# Side-chain requirements of a minibinder against an MJ0042-type zinc finger protein

A helical surface that is charged at one end and oily along much of its length poses two chemical problems at once. A binder must fit closely against the nonpolar side chains, and it must also accommodate charged groups that are costly to remove from water. The site considered here, on an MJ0042-type zinc finger domain-containing protein from Sphaerotilaceae, was such a surface. All structures and effects on binding were predicted computationally, and none was measured.

Target sequence: MDVADGIRKRGFRKWYERELIQSHGHLVLTFLCAVGLFATFEVHSGSAPWSAQIADLGAVVLLSAVGVWSLRRYLYLLSHAEAIANQAVCPQCETYGRFGLVEDDPRRQQLKVRCRKCEHEWPIYD

Starting binder sequence: NIALELLAFTEEYAQGLLNIPKLKKEEAEDEEDEEDEEEMVEMAEGIVAFTQQVAPLVKAFIAHR

On the target, a charged patch of R10, K14, E17 and R18 led into a mostly hydrophobic stretch from I21 to V43, with the acidic E42 and D56 at the far end of the site. The 65-residue minibinder laid two helices along this surface. Each step made one mutation in the best design so far, termed the reference.

## 1. N1P

In this binder, N1P was predicted to boost binding, and the variant became the reference. N1, in the loop ahead of the first helix, had formed a hydrogen bond with target E42, whereas proline only grazed that residue. The contacts therefore did not explain the gain. One possibility is that proline, whose ring restricts the backbone, helped to order the start of the helix.

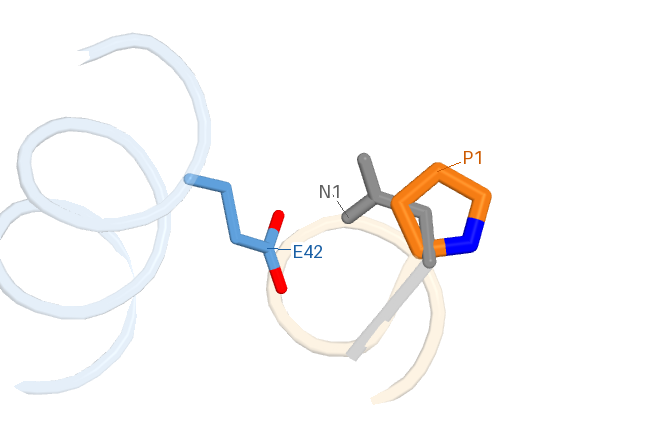
N1P beside target E42, with the old side chain in gray, the new one in orange and the target residue in blue. Throughout, dashed lines are the polar contacts of just the one model drawn; a bond that most other predictions lack is treated as absent in the text.

## 2. E39R

E39R, in the second helix, likely gave a poorer binder than the reference according to the prediction, and it was not kept. Binder E39 had formed salt bridges with target R10 and R18. Arginine lost these and placed a positive charge near R10, while binder M40 lost its contact with target K14. The exchange of attraction for repulsion at this basic patch probably accounted for the decline.

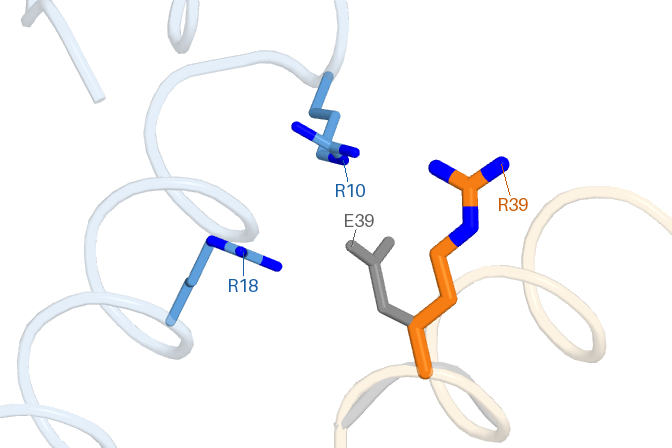
E39R shown with target R10 and R18.

## 3. A3G

Variant A3G showed a loss of predicted affinity and was set aside. A3, early in the first helix, had rested against target F38 and A39 while its backbone formed a hydrogen bond with target E42. Glycine preserved only the hydrogen bond, and the contact between binder M40 and target K14 again disappeared. The alanine methyl group thus appeared to provide useful packing, although the flexibility of glycine may also have weakened the helix.

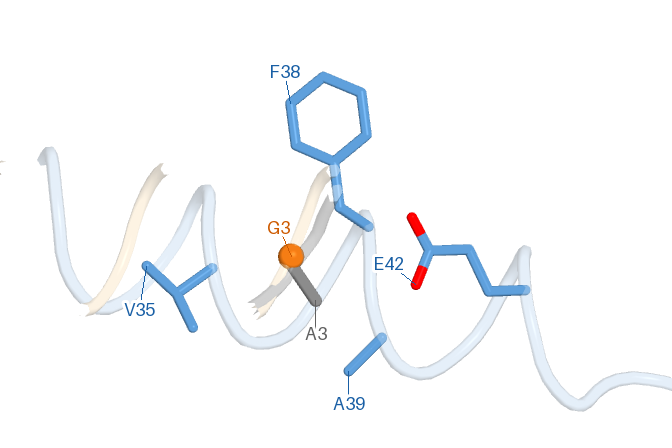
A3G shown with target V35, F38, A39 and E42.

## 4. T10L

In this binder, T10L sharply reduced predicted binding, so threonine was retained. Binder T10 lay in the first helix against target F31 and L32. Leucine might seem a natural partner for such nonpolar neighbours, yet the variant could not be placed reliably on the target. Its contacts were therefore unknown, but the larger side chain may have exceeded the available space.

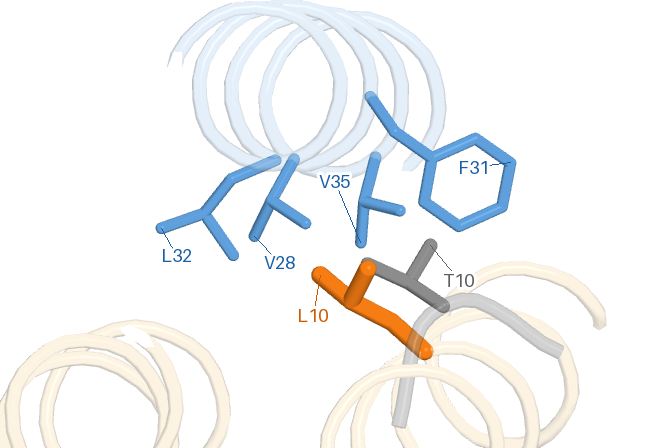
T10L shown with target V28, F31, L32 and V35.

## 5. F61Q

With F61Q, the design was predicted to be a far poorer binder than the reference, and it was discarded. F61, near the end of the second helix, had covered target A39, T40 and V43. No dependable bound arrangement emerged with glutamine. These small target side chains plausibly suited a broad aromatic ring better than a flexible amide that needs hydrogen-bonding partners when buried.

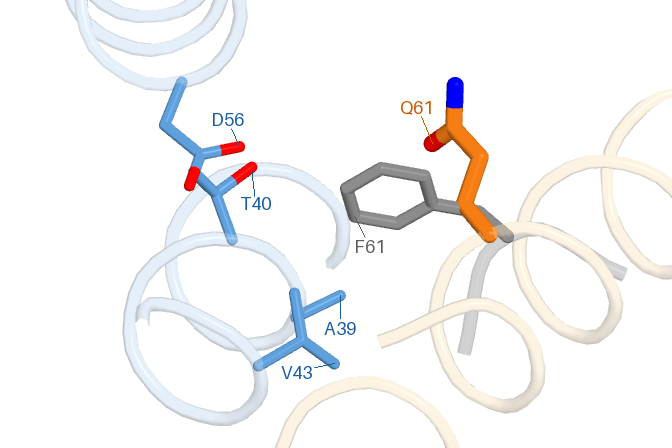
F61Q laid onto the pose of the earlier design, with target A39, T40, V43 and D56.

## 6. T10M

Variant T10M suffered a large loss of predicted affinity and was not adopted. As with leucine, an uncertain binding mode replaced the fit of threonine against target F31 and L32. Methionine is unbranched and more adaptable than leucine, so the shared result suggested that binder position 10 had little room for a longer side chain of either shape. A role for the threonine hydroxyl, absent from both variants, could not be excluded.

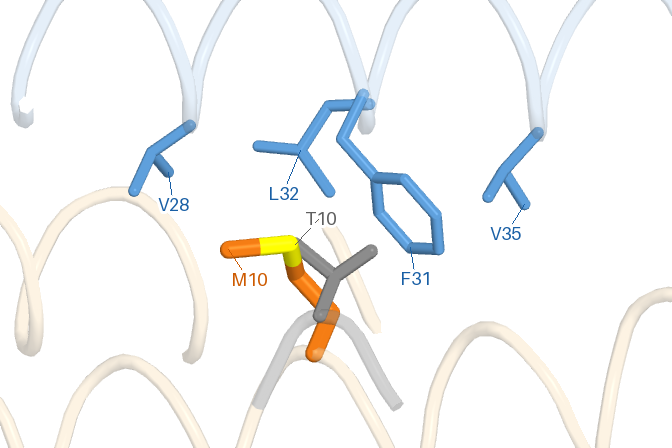
T10M shown with target V28, F31, L32 and V35.

## 7. L17H

In this binder, L17H greatly weakened modelled binding, and the reference stood. Binder L17, in the first helix, had leaned on target H24, but the histidine variant had no well-defined position on the target. Leucine can cover an imidazole ring without making any hydrogen-bonding demands. A second imidazole, more polar and differently shaped, probably could not serve the same purpose.

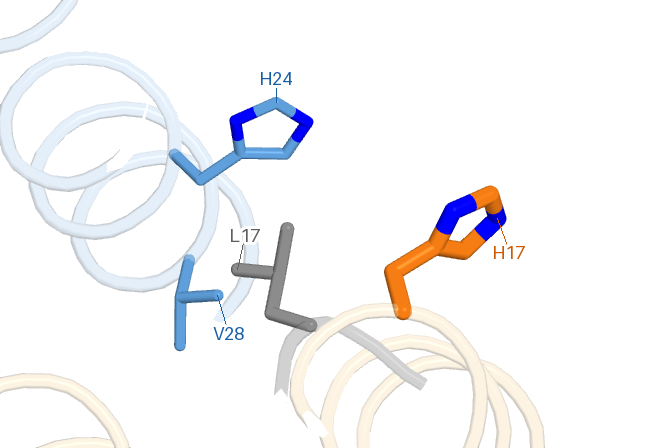
L17H shown with target H24 and V28.

## 8. Y13T

Y13T yielded what was computed to be a much poorer binder than the reference, and tyrosine stayed. From the first helix, Y13 had spanned target L27, V28 and F31. With threonine, the geometry of the complex became uncertain, presumably because the short side chain could not reach across this hydrophobic surface. The residue preferred at binder position 10 was thus unsuitable just one helical turn away.

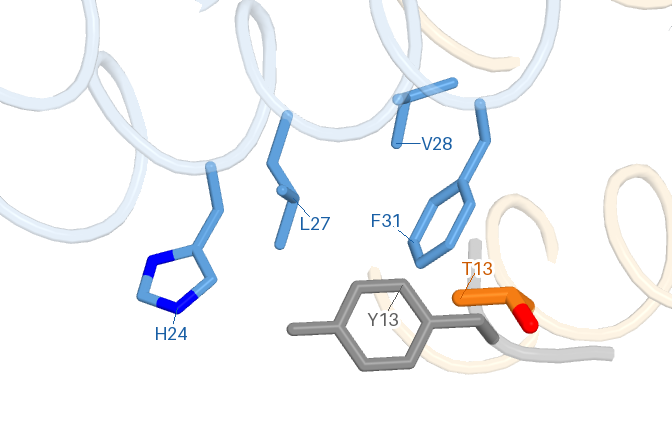
Y13T shown with target H24, L27, V28 and F31.

## 9. I2P

Variant I2P brought a gain in predicted affinity and was carried forward alongside N1P. At the start of the first helix, I2 had contacted target F38 and made a backbone hydrogen bond with target E42. Proline gave up these interactions and simply lay against E42, while binder I62 lost contact with target V43. The contacts offered no clear reason for the improvement. Proline is often well accommodated at the beginning of a helix, so a more rigid terminus may have contributed.

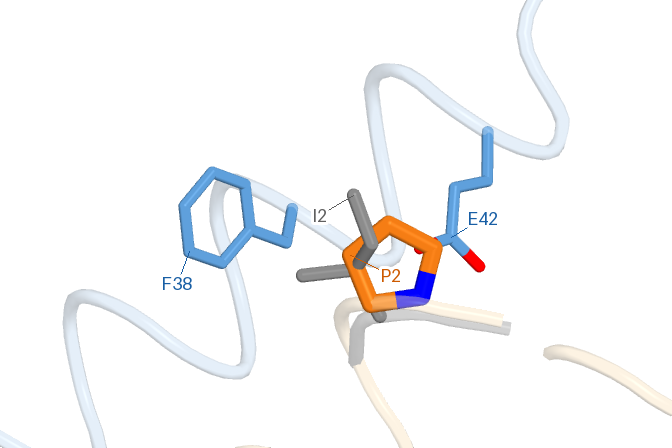
I2P shown with target F38 and E42.

## 10. F61Q

In the binder that now carried both prolines, F61Q again reduced predicted binding severely and was rejected. The phenylalanine had still been seated on target A39, T40 and V43, and its replacement once more left the complex without a trustworthy arrangement. Agreement across the two backgrounds strengthened the inference that this ring anchored the end of the second helix.

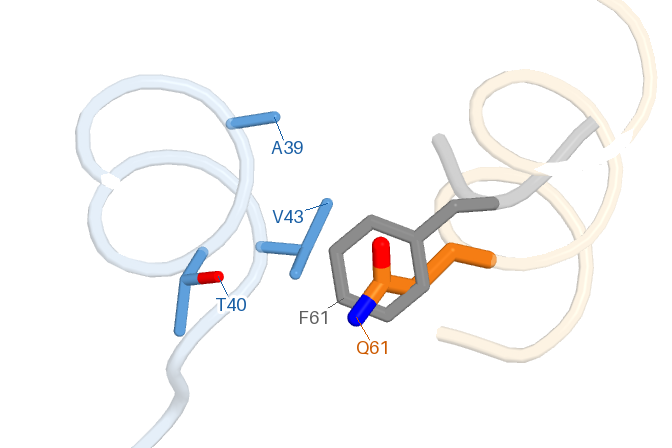
F61Q shown with target A39, T40 and V43.

## 11. E37K

E37K likely made a poorer binder than the reference in the prediction, so glutamate was kept. Binder E37, in the second helix, had formed a salt bridge with target K14 while lying near the like charge of target E17. Lysine might have paired with E17, but it found no stable partner. Elsewhere, binder D33 gained a salt bridge with target K14, binder I62 regained target V43, and binder M40 lost target R18. Relief of the repulsion apparently did not make up for the interactions surrendered.

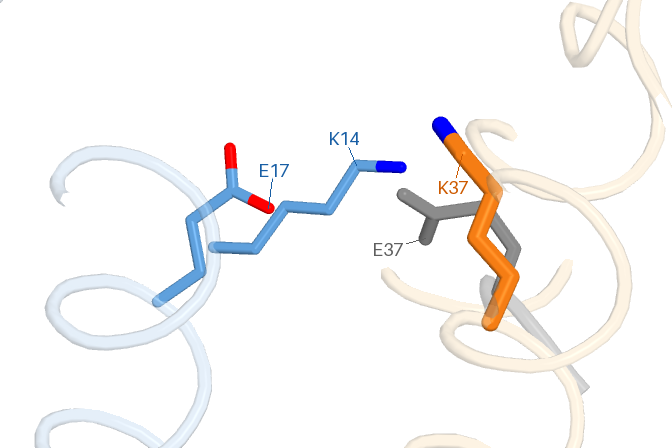
E37K shown with target K14 and E17.

## 12. D36F

Variant D36F produced a large gain in predicted affinity and became the reference. In the preceding design, D36 of the second helix had lain against target K14. Phenylalanine kept that contact and extended to target R10 and E17. Binder Y13 also reached target H24, and binder D33 replaced binder E37 as the salt-bridge partner of K14.

Arginine, lysine and glutamate carry their charges on hydrocarbon stalks. The ring probably lay across those stalks, using the nonpolar surface within a charged patch, although the accompanying rearrangements may have added to the benefit.

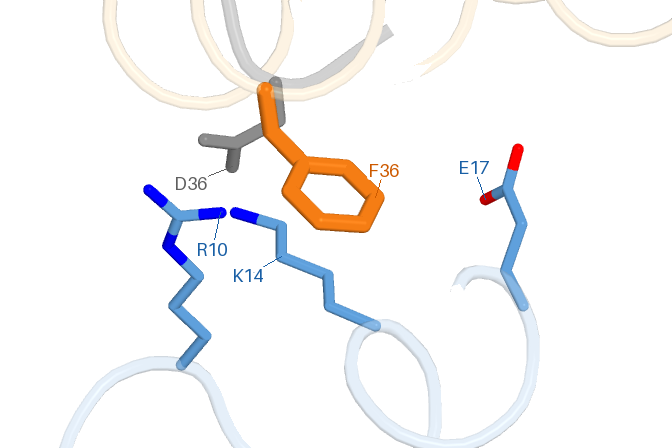
D36F shown with target R10, K14 and E17.

## 13. A14L

In this binder, A14L lowered predicted binding and was not retained. Binder A14, in the first helix, had only brushed target V28. Leucine engaged V28 fully, and binder Y13 acquired a hydrogen bond with target H24. However, Y13 lost its contact with target F31, and binder V54 parted from target L32. The added bulk seemed to improve the local fit at the expense of packing along both helices.

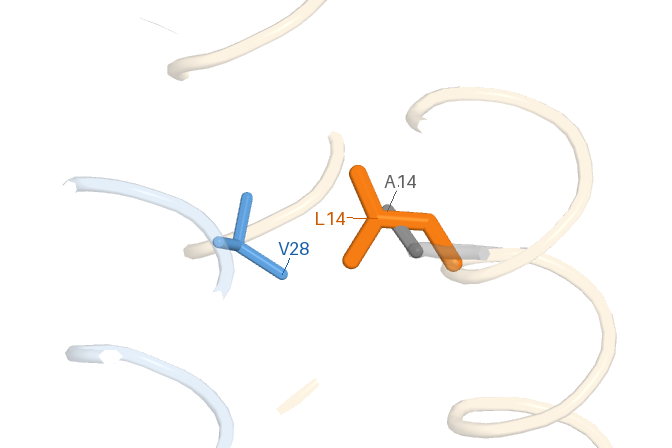
A14L shown with target V28.

## 14. K24R

With K24R, the binder was predicted to be roughly on par with the reference, which remained unchanged. Lysine and arginine at this first-helix position each lay along target E17 and formed a salt bridge with it. Binder F36 lost its contact with E17 in the variant, at no evident net cost. Either long, positively charged side chain appeared adequate.

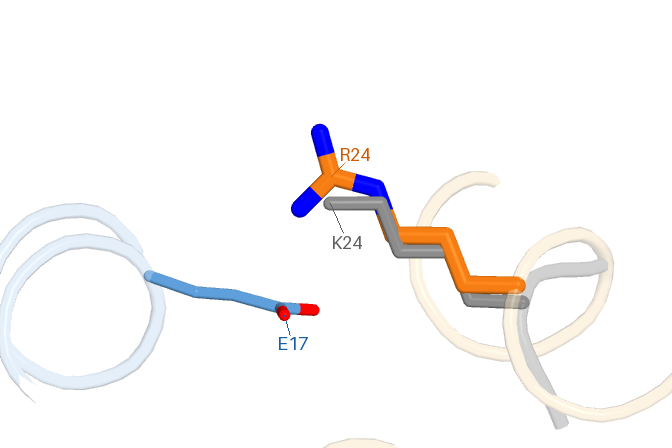
K24R shown with target E17.

## 15. L6Y

Variant L6Y was near parity in predicted affinity and was not taken forward. L6, in the first helix, had touched target A34, V35 and F38, whereas tyrosine engaged only F38. Contact between the aromatic rings may have compensated for the narrower footprint.

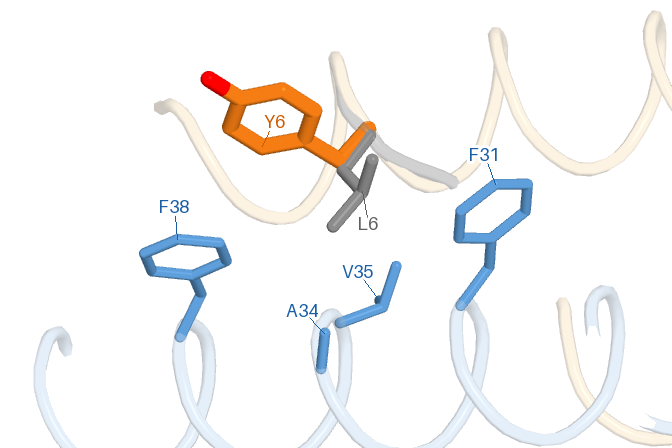
L6Y shown with target F31, A34, V35 and F38.

## 16. R65A

In this binder, R65A did not appreciably alter predicted binding, and the reference kept its arginine. R65, in the C-terminal loop, had contacted target V43 and formed a salt bridge with target D56. Alanine maintained the V43 contact alone. The salt bridge therefore seemed to contribute little, as is common for ion pairs at mobile chain ends, where water competes for both charges.

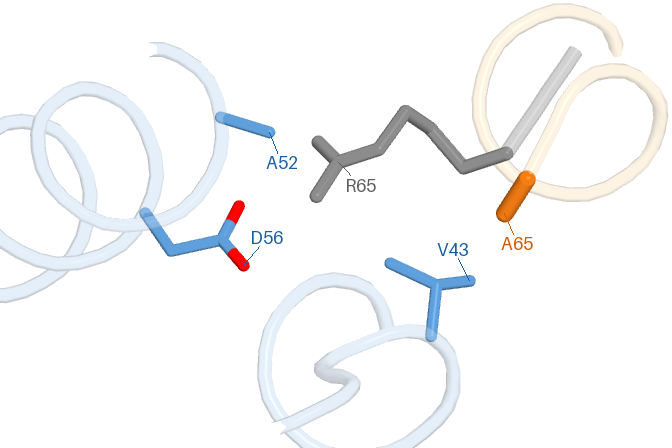
R65A shown with target V43, A52 and D56.

## 17. F36L

F36L gave a design expected to bind more poorly than the reference, so phenylalanine remained. Whereas the ring had reached from the second helix to target R10, K14 and E17, leucine met only K14. The salt bridge between binder D33 and target K14 was also lost. Hydrophobic character alone apparently could not match phenylalanine, whose broad face covered more of the patch than either leucine or aspartate had in these comparisons.

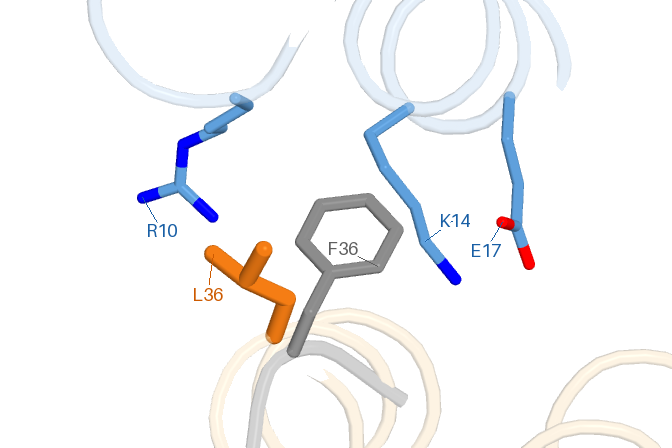
F36L shown with target R10, K14 and E17.

## The final design and the preferences of the site

The best design was the reference established in step 12, which carried N1P, I2P and D36F. It was predicted to bind far better than the starting design, and its interface was modelled with confidence.

Final binder sequence: PPALELLAFTEEYAQGLLNIPKLKKEEAEDEEDEEFEEEMVEMAEGIVAFTQQVAPLVKAFIAHR

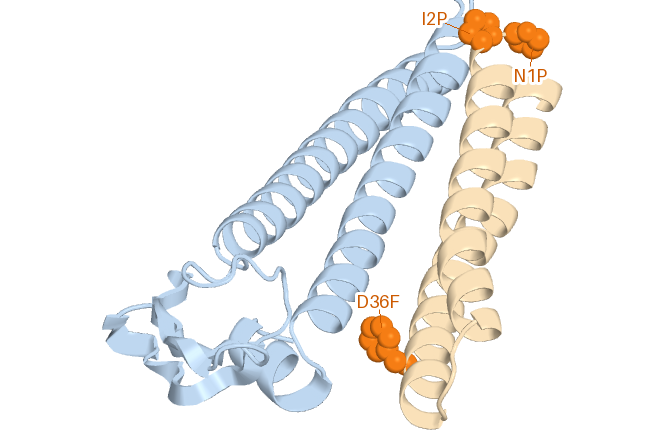
The whole final complex, with the target in pale blue, the binder in pale orange and the side chains that differ from the start as orange spheres.

Along the hydrophobic stretch, the predictions favoured side chains matched to the local shape. In the binder, these were a compact T10 against target F31 and L32, an aromatic Y13 across target H24, L27, V28 and F31, a nonpolar L17 on target H24, and an aromatic F61 over target A39, T40 and V43. Every replacement tried at these positions caused a large predicted loss. Alanine was preferred to glycine at binder position 3 and to leucine at position 14. Binder M40, M43, I47, F50, V54 and V58 continued the nonpolar face, but their importance was not tested.

At the charged patch, the predictions favoured an aromatic ring at binder position 36, with glutamates kept at positions 37 and 39 and either lysine or arginine at position 24. Prolines were preferred at binder positions 1 and 2, perhaps for conformational reasons, while position 6 tolerated tyrosine and position 65 did not need its charge. The changes to avoid, on this computed evidence, were added bulk at binder positions 10 and 14, the polar replacements tried at 13, 17 and 61, and positive charges at 37 and 39, facing the basic residues of the target.